Redesigning a minibinder against a metallo-beta-lactamase domain

A tryptophan one residue from the end of the target chain marked the strand along which the starting design, a 68-residue minibinder, lay. The target was a metallo-beta-lactamase domain-containing protein from Verrucomicrobiae. All structures and binding effects here were computed, not measured.

Target sequence: MLASSNGPFHYGDLKITPLPVQHAAVETIGFLFEKGKSRKVAYIPDVKFIPEATRQLITGVDVFIIDALQYAAHGTHFSLDEALAAAVAIEAKETWLTHLTHDYDVEMVSKTLPAGVQMAWDGLEVWL

Starting binder: MSSSPVRIILFPQPRRLPPDSEDAREMRRFARALARELRAQGYDVRLSRYGPSVYGLRLALAVRRGRR

Each step changed the incumbent, the best binder so far. The first was Gln13Asn, at a loop residue with no stable target contact. Set against the start, the variant was predicted to bind more strongly, and it became the incumbent. Asn13 made a backbone hydrogen bond to target Asp122, and binder Phe11 settled against the same residue. The shorter amide may have let the loop sit closer.

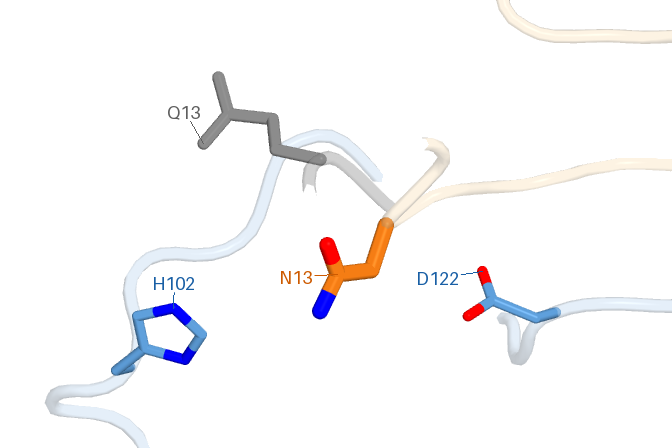
Gln13Asn near target His102 and Asp122, with the old side chain gray, the new one orange and target residues blue. Each close-up shows one of several predicted models, with close polar atoms joined by dashes; the description keeps to bonds found in a majority of the models.

Step 2 was Leu34Ser+Tyr43Gln+Arg58Ile. Helix residue Leu34 had touched target Phe9, Ile16 and Phe31, binder Tyr43 had touched target Pro18 and Ile29, and Arg58 had made a backbone hydrogen bond to target Asp46. This binder was expected to bind far less avidly than the incumbent and was dropped. It could not be placed reliably, though putting polar groups against nonpolar surface was a plausible cause.

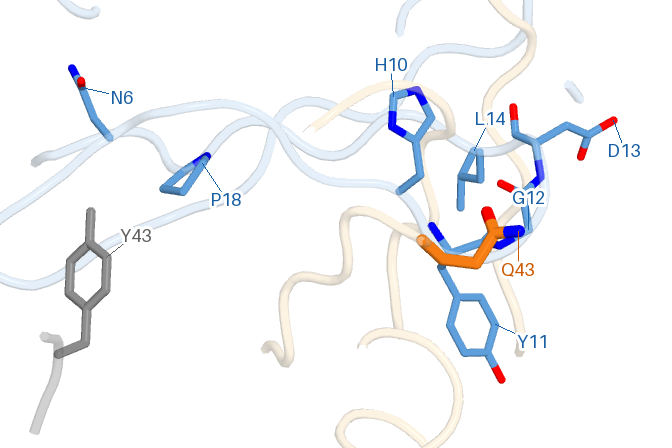
Tyr43Gln, superimposed on the earlier pose, with target residues including Asn6, Tyr11 and Pro18.

Step 3 was Pro12Thr+Phe30Ile. Loop residue Pro12 had rested on target Ala120, Trp121 and Asp122, and helix residue Phe30 on target Tyr11, Ile16 and Phe33. Per the model, the pair probably lowered affinity, and the incumbent stayed. Thr12 hydrogen-bonded to Asp122, but Ile30 reached only target Tyr11, so lost packing may have outweighed the new bonds.

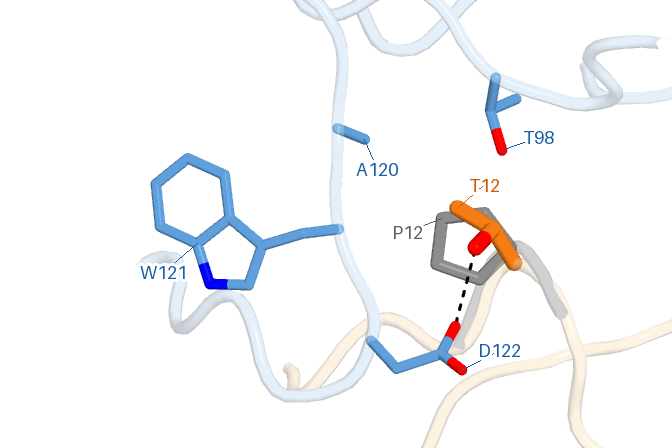
Pro12Thr beside target Thr98, Ala120, Trp121 and Asp122.

Step 4 was Glu37Met+Tyr55Gly+Leu57Val. On the helix, Glu37 had touched target Phe9; loop residue Tyr55 had met target Leu2 and Val26, and strand residue Leu57 target Ile29, Pro45 and Asp46. The variant was modelled as a stronger binder, and all three changes were carried forward. Met37 spanned target Phe9 and Tyr11, Val57 met target His23, Thr28 and Asp46, and Gly55 only grazed the surface. Methionine likely suited the aromatic rings better than a carboxylate, although its share was not isolated.

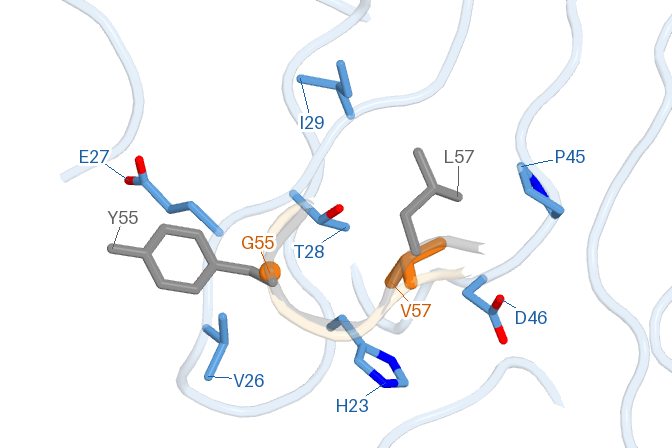
Leu57Val and Tyr55Gly among target residues including His23, Val26, Thr28 and Asp46.

Step 5 was Ile8Phe+Leu34Ile+Gly55Ser. In the first strand, Ile8 had touched target Phe33 and Leu128 and paired backbones with target Val126. Leu34 had lain on target Phe9 and Phe31, and Gly55 had brushed the region around target Thr28. Binding was expected to be less avid, and the changes were discarded. Phe8 and Ile34 each reached additional residues, but binder Leu10 lost target Tyr43 and binder Val54 lost its hydrogen bond to Thr28. The altered shapes may have displaced other parts of the interface.

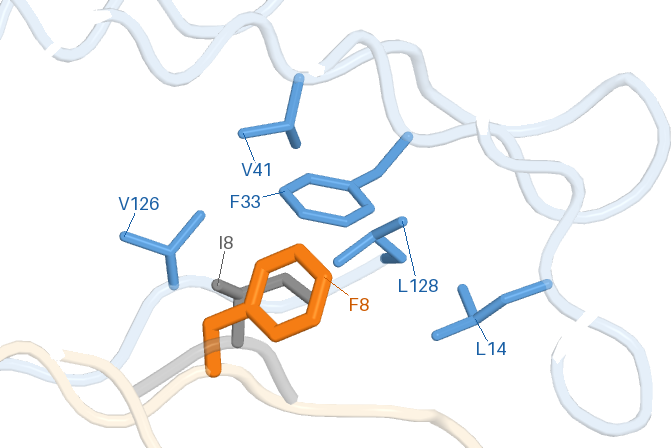
Ile8Phe with target Leu14, Phe33, Val41, Val126 and Leu128.

Step 6 was Ile8Pro+Leu59Met+Arg65Lys. Ile8 had the contacts just described; in later strands, Leu59 had touched target Phe31 and Pro45, and Arg65 had bonded to target Asp13 and the target Tyr11 backbone. The model indicated a large drop in affinity, and the incumbent stood. Pro8 kept only Leu128, while Met59 and Lys65 made no lasting contact. Proline lacks an amide hydrogen, which probably explained the lost strand pairing.

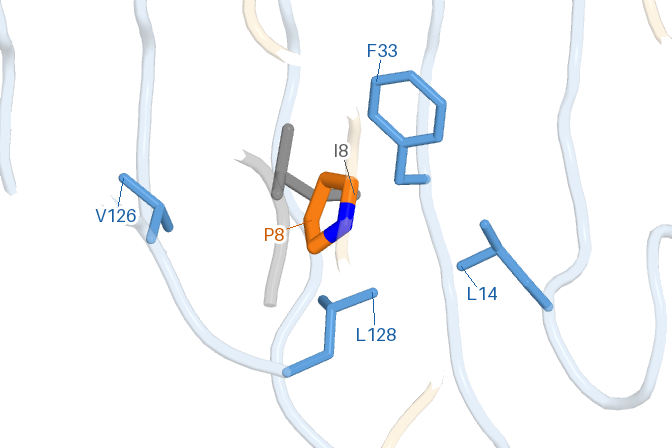
Ile8Pro with target Leu14, Phe33, Val126 and Leu128.

Step 7 was Arg16Lys+Met37Glu. Loop residue Arg16 had skimmed target Asp122, and Met37 had covered target Phe9 and Tyr11. Against the incumbent, the variant was a weaker predicted binder and was not kept. Lys16 had no regular partner, and Glu37 retained only Phe9. This reversal supported a role for methionine, though again another change accompanied it.

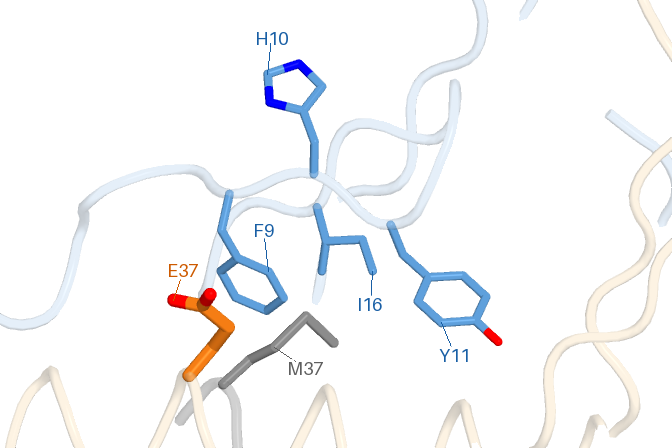
Met37Glu beside target Phe9, His10, Tyr11 and Ile16.

Step 8 was Ile9Trp, where the first strand had lain against target Gly123. This binder was expected to bind much less avidly and was set aside. Trp9 found no stable contact, and binder Pro12 came away from target Ala120, Trp121 and Asp122. The indole was perhaps too bulky for the strand and following loop to stay seated.

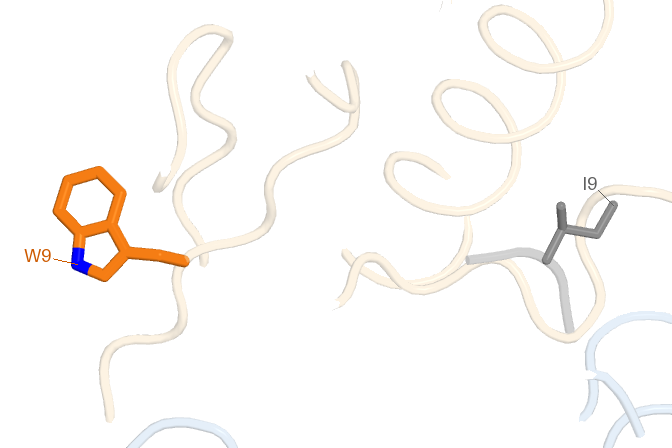
Ile9Trp, with the old binder superimposed on the new pose and no target residue near enough to draw.

Step 9 was Arg7Lys+Leu10Ile+Leu59Glu. Arg7 had formed a salt bridge with target Glu125 and touched target Trp127. Leu10 had contacted target Tyr43, Ile65 and Leu124, and Leu59 target Phe31 and Pro45. Per the model, affinity probably fell, so the incumbent remained. Lys7 and Ile10 preserved their predecessors' contacts, whereas Glu59 disengaged. A charge facing nonpolar surface was the likeliest cost.

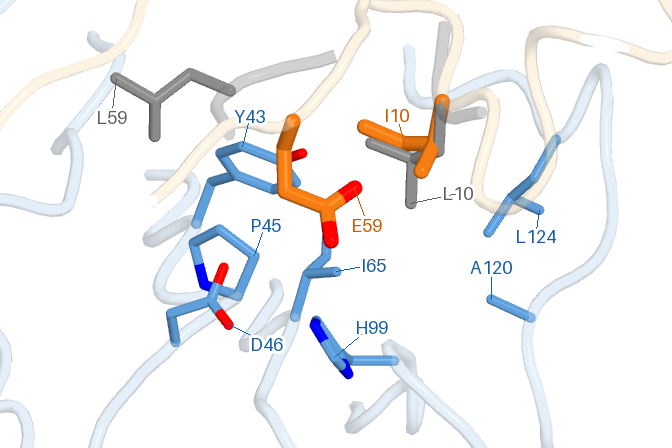
Leu10Ile and Leu59Glu with target residues including Tyr43, Pro45, Ile65 and Leu124.

Step 10 was Leu61Met, at a fourth-strand residue that had rested on target Phe33 and Tyr43. The variant was computed to be a weaker binder and was dropped. Met61 kept both partners, so the contacts did not explain the result.

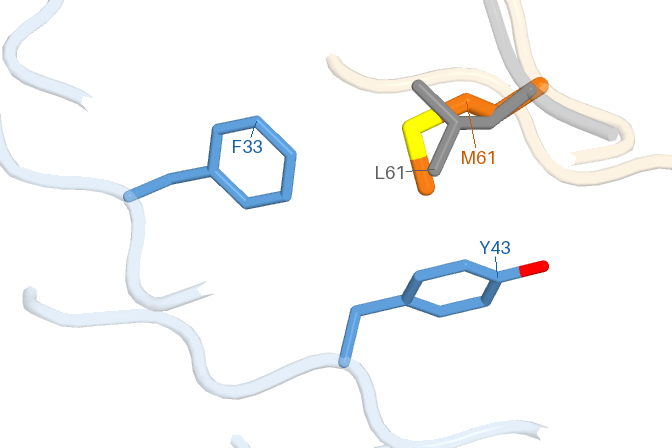
Leu61Met against target Phe33 and Tyr43.

Step 11 was Phe11Tyr+Leu59Phe. Phe11 had lain on target Asp122 and Gly123, and Leu59 on target Phe31 and Pro45. This binder was expected to bind more avidly and became the incumbent. Binder Tyr11 kept the same partners, while Phe59 added target Ile29 and Tyr43, and binder Ala60 gained a backbone hydrogen bond to that tyrosine. The ring at 59 plausibly filled the hydrophobic patch better, but neither change was tried alone.

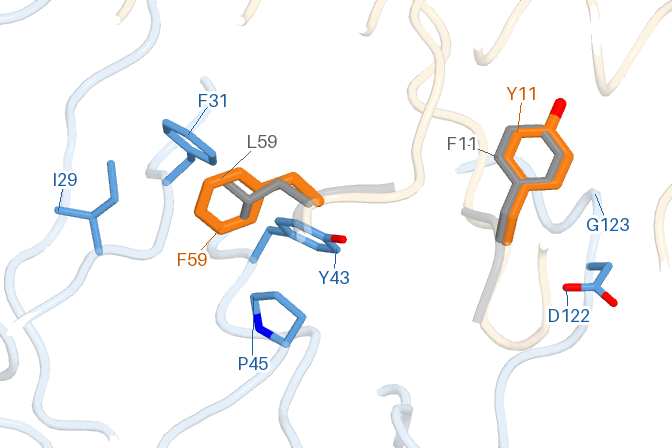
Leu59Phe and Phe11Tyr with target Ile29, Phe31, Tyr43, Pro45, Asp122 and Gly123.

Step 12 was Arg7Met, replacing the arginine that paired with target Glu125 and touched target Trp127. Modelled affinity was essentially unaltered, and Arg7 stayed. Met7 lay against both residues, and binder Arg64 took up a salt bridge with Glu125, possibly compensating for the lost one.

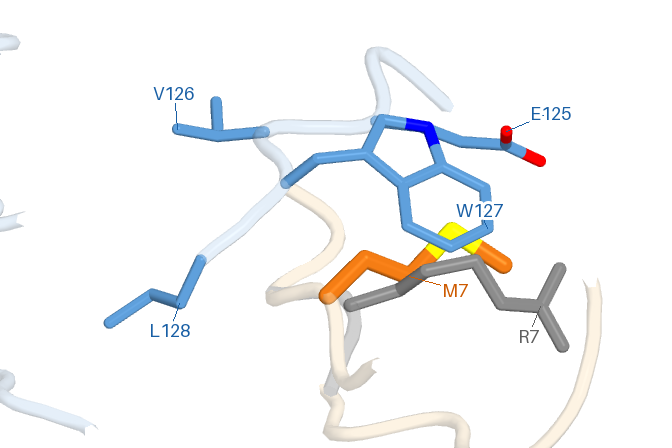
Arg7Met along target Glu125, Val126, Trp127 and Leu128.

Step 13 was Pro12Val+Asp44Asn. Pro12 had contacted target Ala120, Trp121 and Asp122; loop residue Asp44 had no consistent partner. The variant was predicted to be a roughly equivalent binder and was not adopted. Asn44 remained unengaged, and Val12 traded packing for a backbone hydrogen bond to Asp122, which suggested that proline was dispensable.

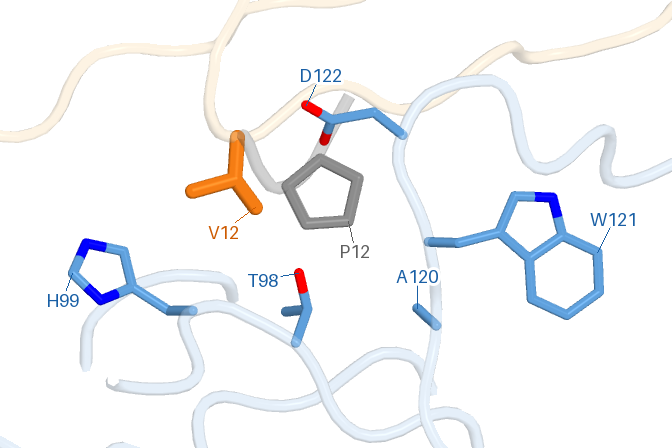
Pro12Val near target Thr98, His99, Ala120, Trp121 and Asp122.

Step 14 was Ser4Asp, at a loop residue that had scarcely reached target Lys35. This binder was expected to bind about as avidly as the incumbent, which was retained. Asp4 made a backbone hydrogen bond to Lys35, perhaps worth little so near the chain's end.

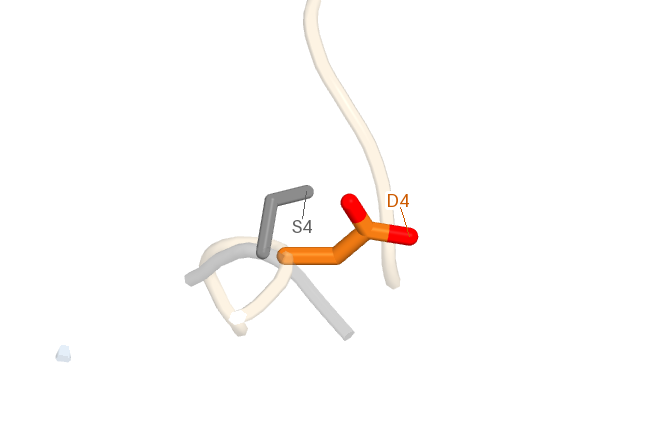
Ser4Asp, with no target residue close enough to show.

Step 15 was Ala33Ser+Leu38Gln, both on the helix. Ala33 had touched target Tyr11, and Leu38 target Phe9 and Phe31. Per the model, the pair probably lowered affinity sharply, and it was rejected. Ser33 kept its contact, but Gln38 lost Phe31. Burying polar groups against aromatic rings likely cost them their bonds to water for little return.

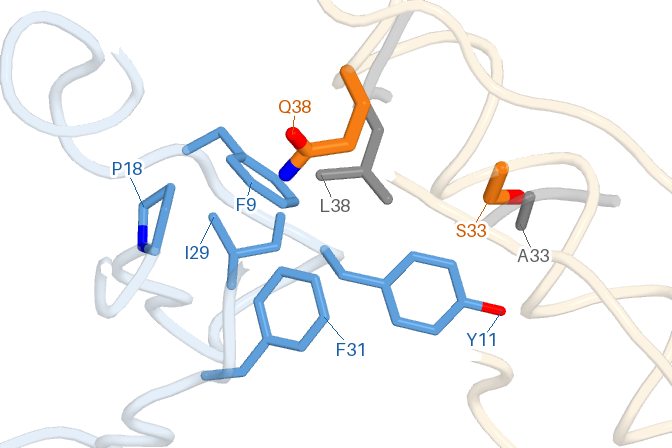
Leu38Gln and Ala33Ser with target Phe9, Tyr11, Pro18, Ile29 and Phe31.

Step 16 was Val54Asn+Val57Trp. Second-strand Val54 had touched target Ile29 and made a backbone hydrogen bond to target Thr28; Val57 had sat against target His23, Thr28 and Asp46. The variant was predicted to be a far weaker binder and was discarded. No dependable placement emerged, so crowding by tryptophan and lost nonpolar contact at 54 remained conjectures.

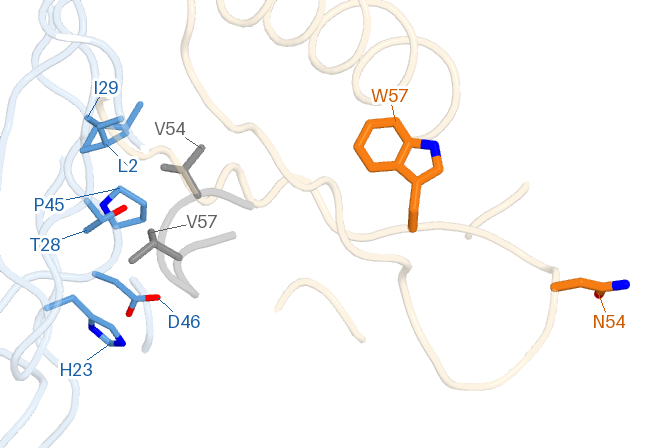
Val57Trp and Val54Asn, superimposed on the earlier pose, with target residues including His23, Thr28, Ile29 and Asp46.

The best design came from step 11 and carried Phe11Tyr+Gln13Asn+Glu37Met+Tyr55Gly+Leu57Val+Leu59Phe. It was predicted to bind far better than the start, with a confidently modelled interface.

Final binder: MSSSPVRIILYPNPRRLPPDSEDAREMRRFARALARMLRAQGYDVRLSRYGPSVGGVRFALAVRRGRR

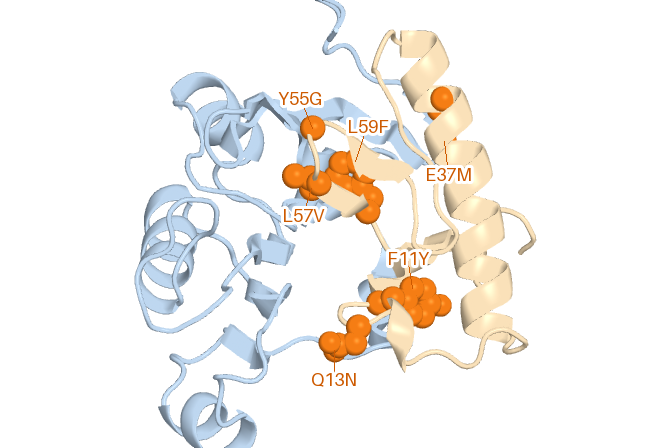
The final complex, with the target pale blue, the binder pale orange and side chains that differ from the start as orange spheres.

The predictions favored a binder strand paired with target residues 123 to 128, with aliphatic side chains at binder positions 8, 9 and 10. Asn13, beside target Asp122, was the only gain traced to a single change. They also favored a nonpolar helix face (Phe30, Ala33, Leu34, Met37 and Leu38) over target Phe9, Tyr11 and Phe31. In the binder's later strands, the preferred set was compact valines at 54 and 57, an aromatic ring at 59 and leucine at 61.

Binder positions 4, 7, 12 and 44 tolerated the replacements tried. Tryptophan at 9 and methionine at 61 each lowered predicted affinity alone. Combined changes argued, less directly, against proline or phenylalanine at 8, polar residues on the helix face, bulk at 57 and a negative charge at 59.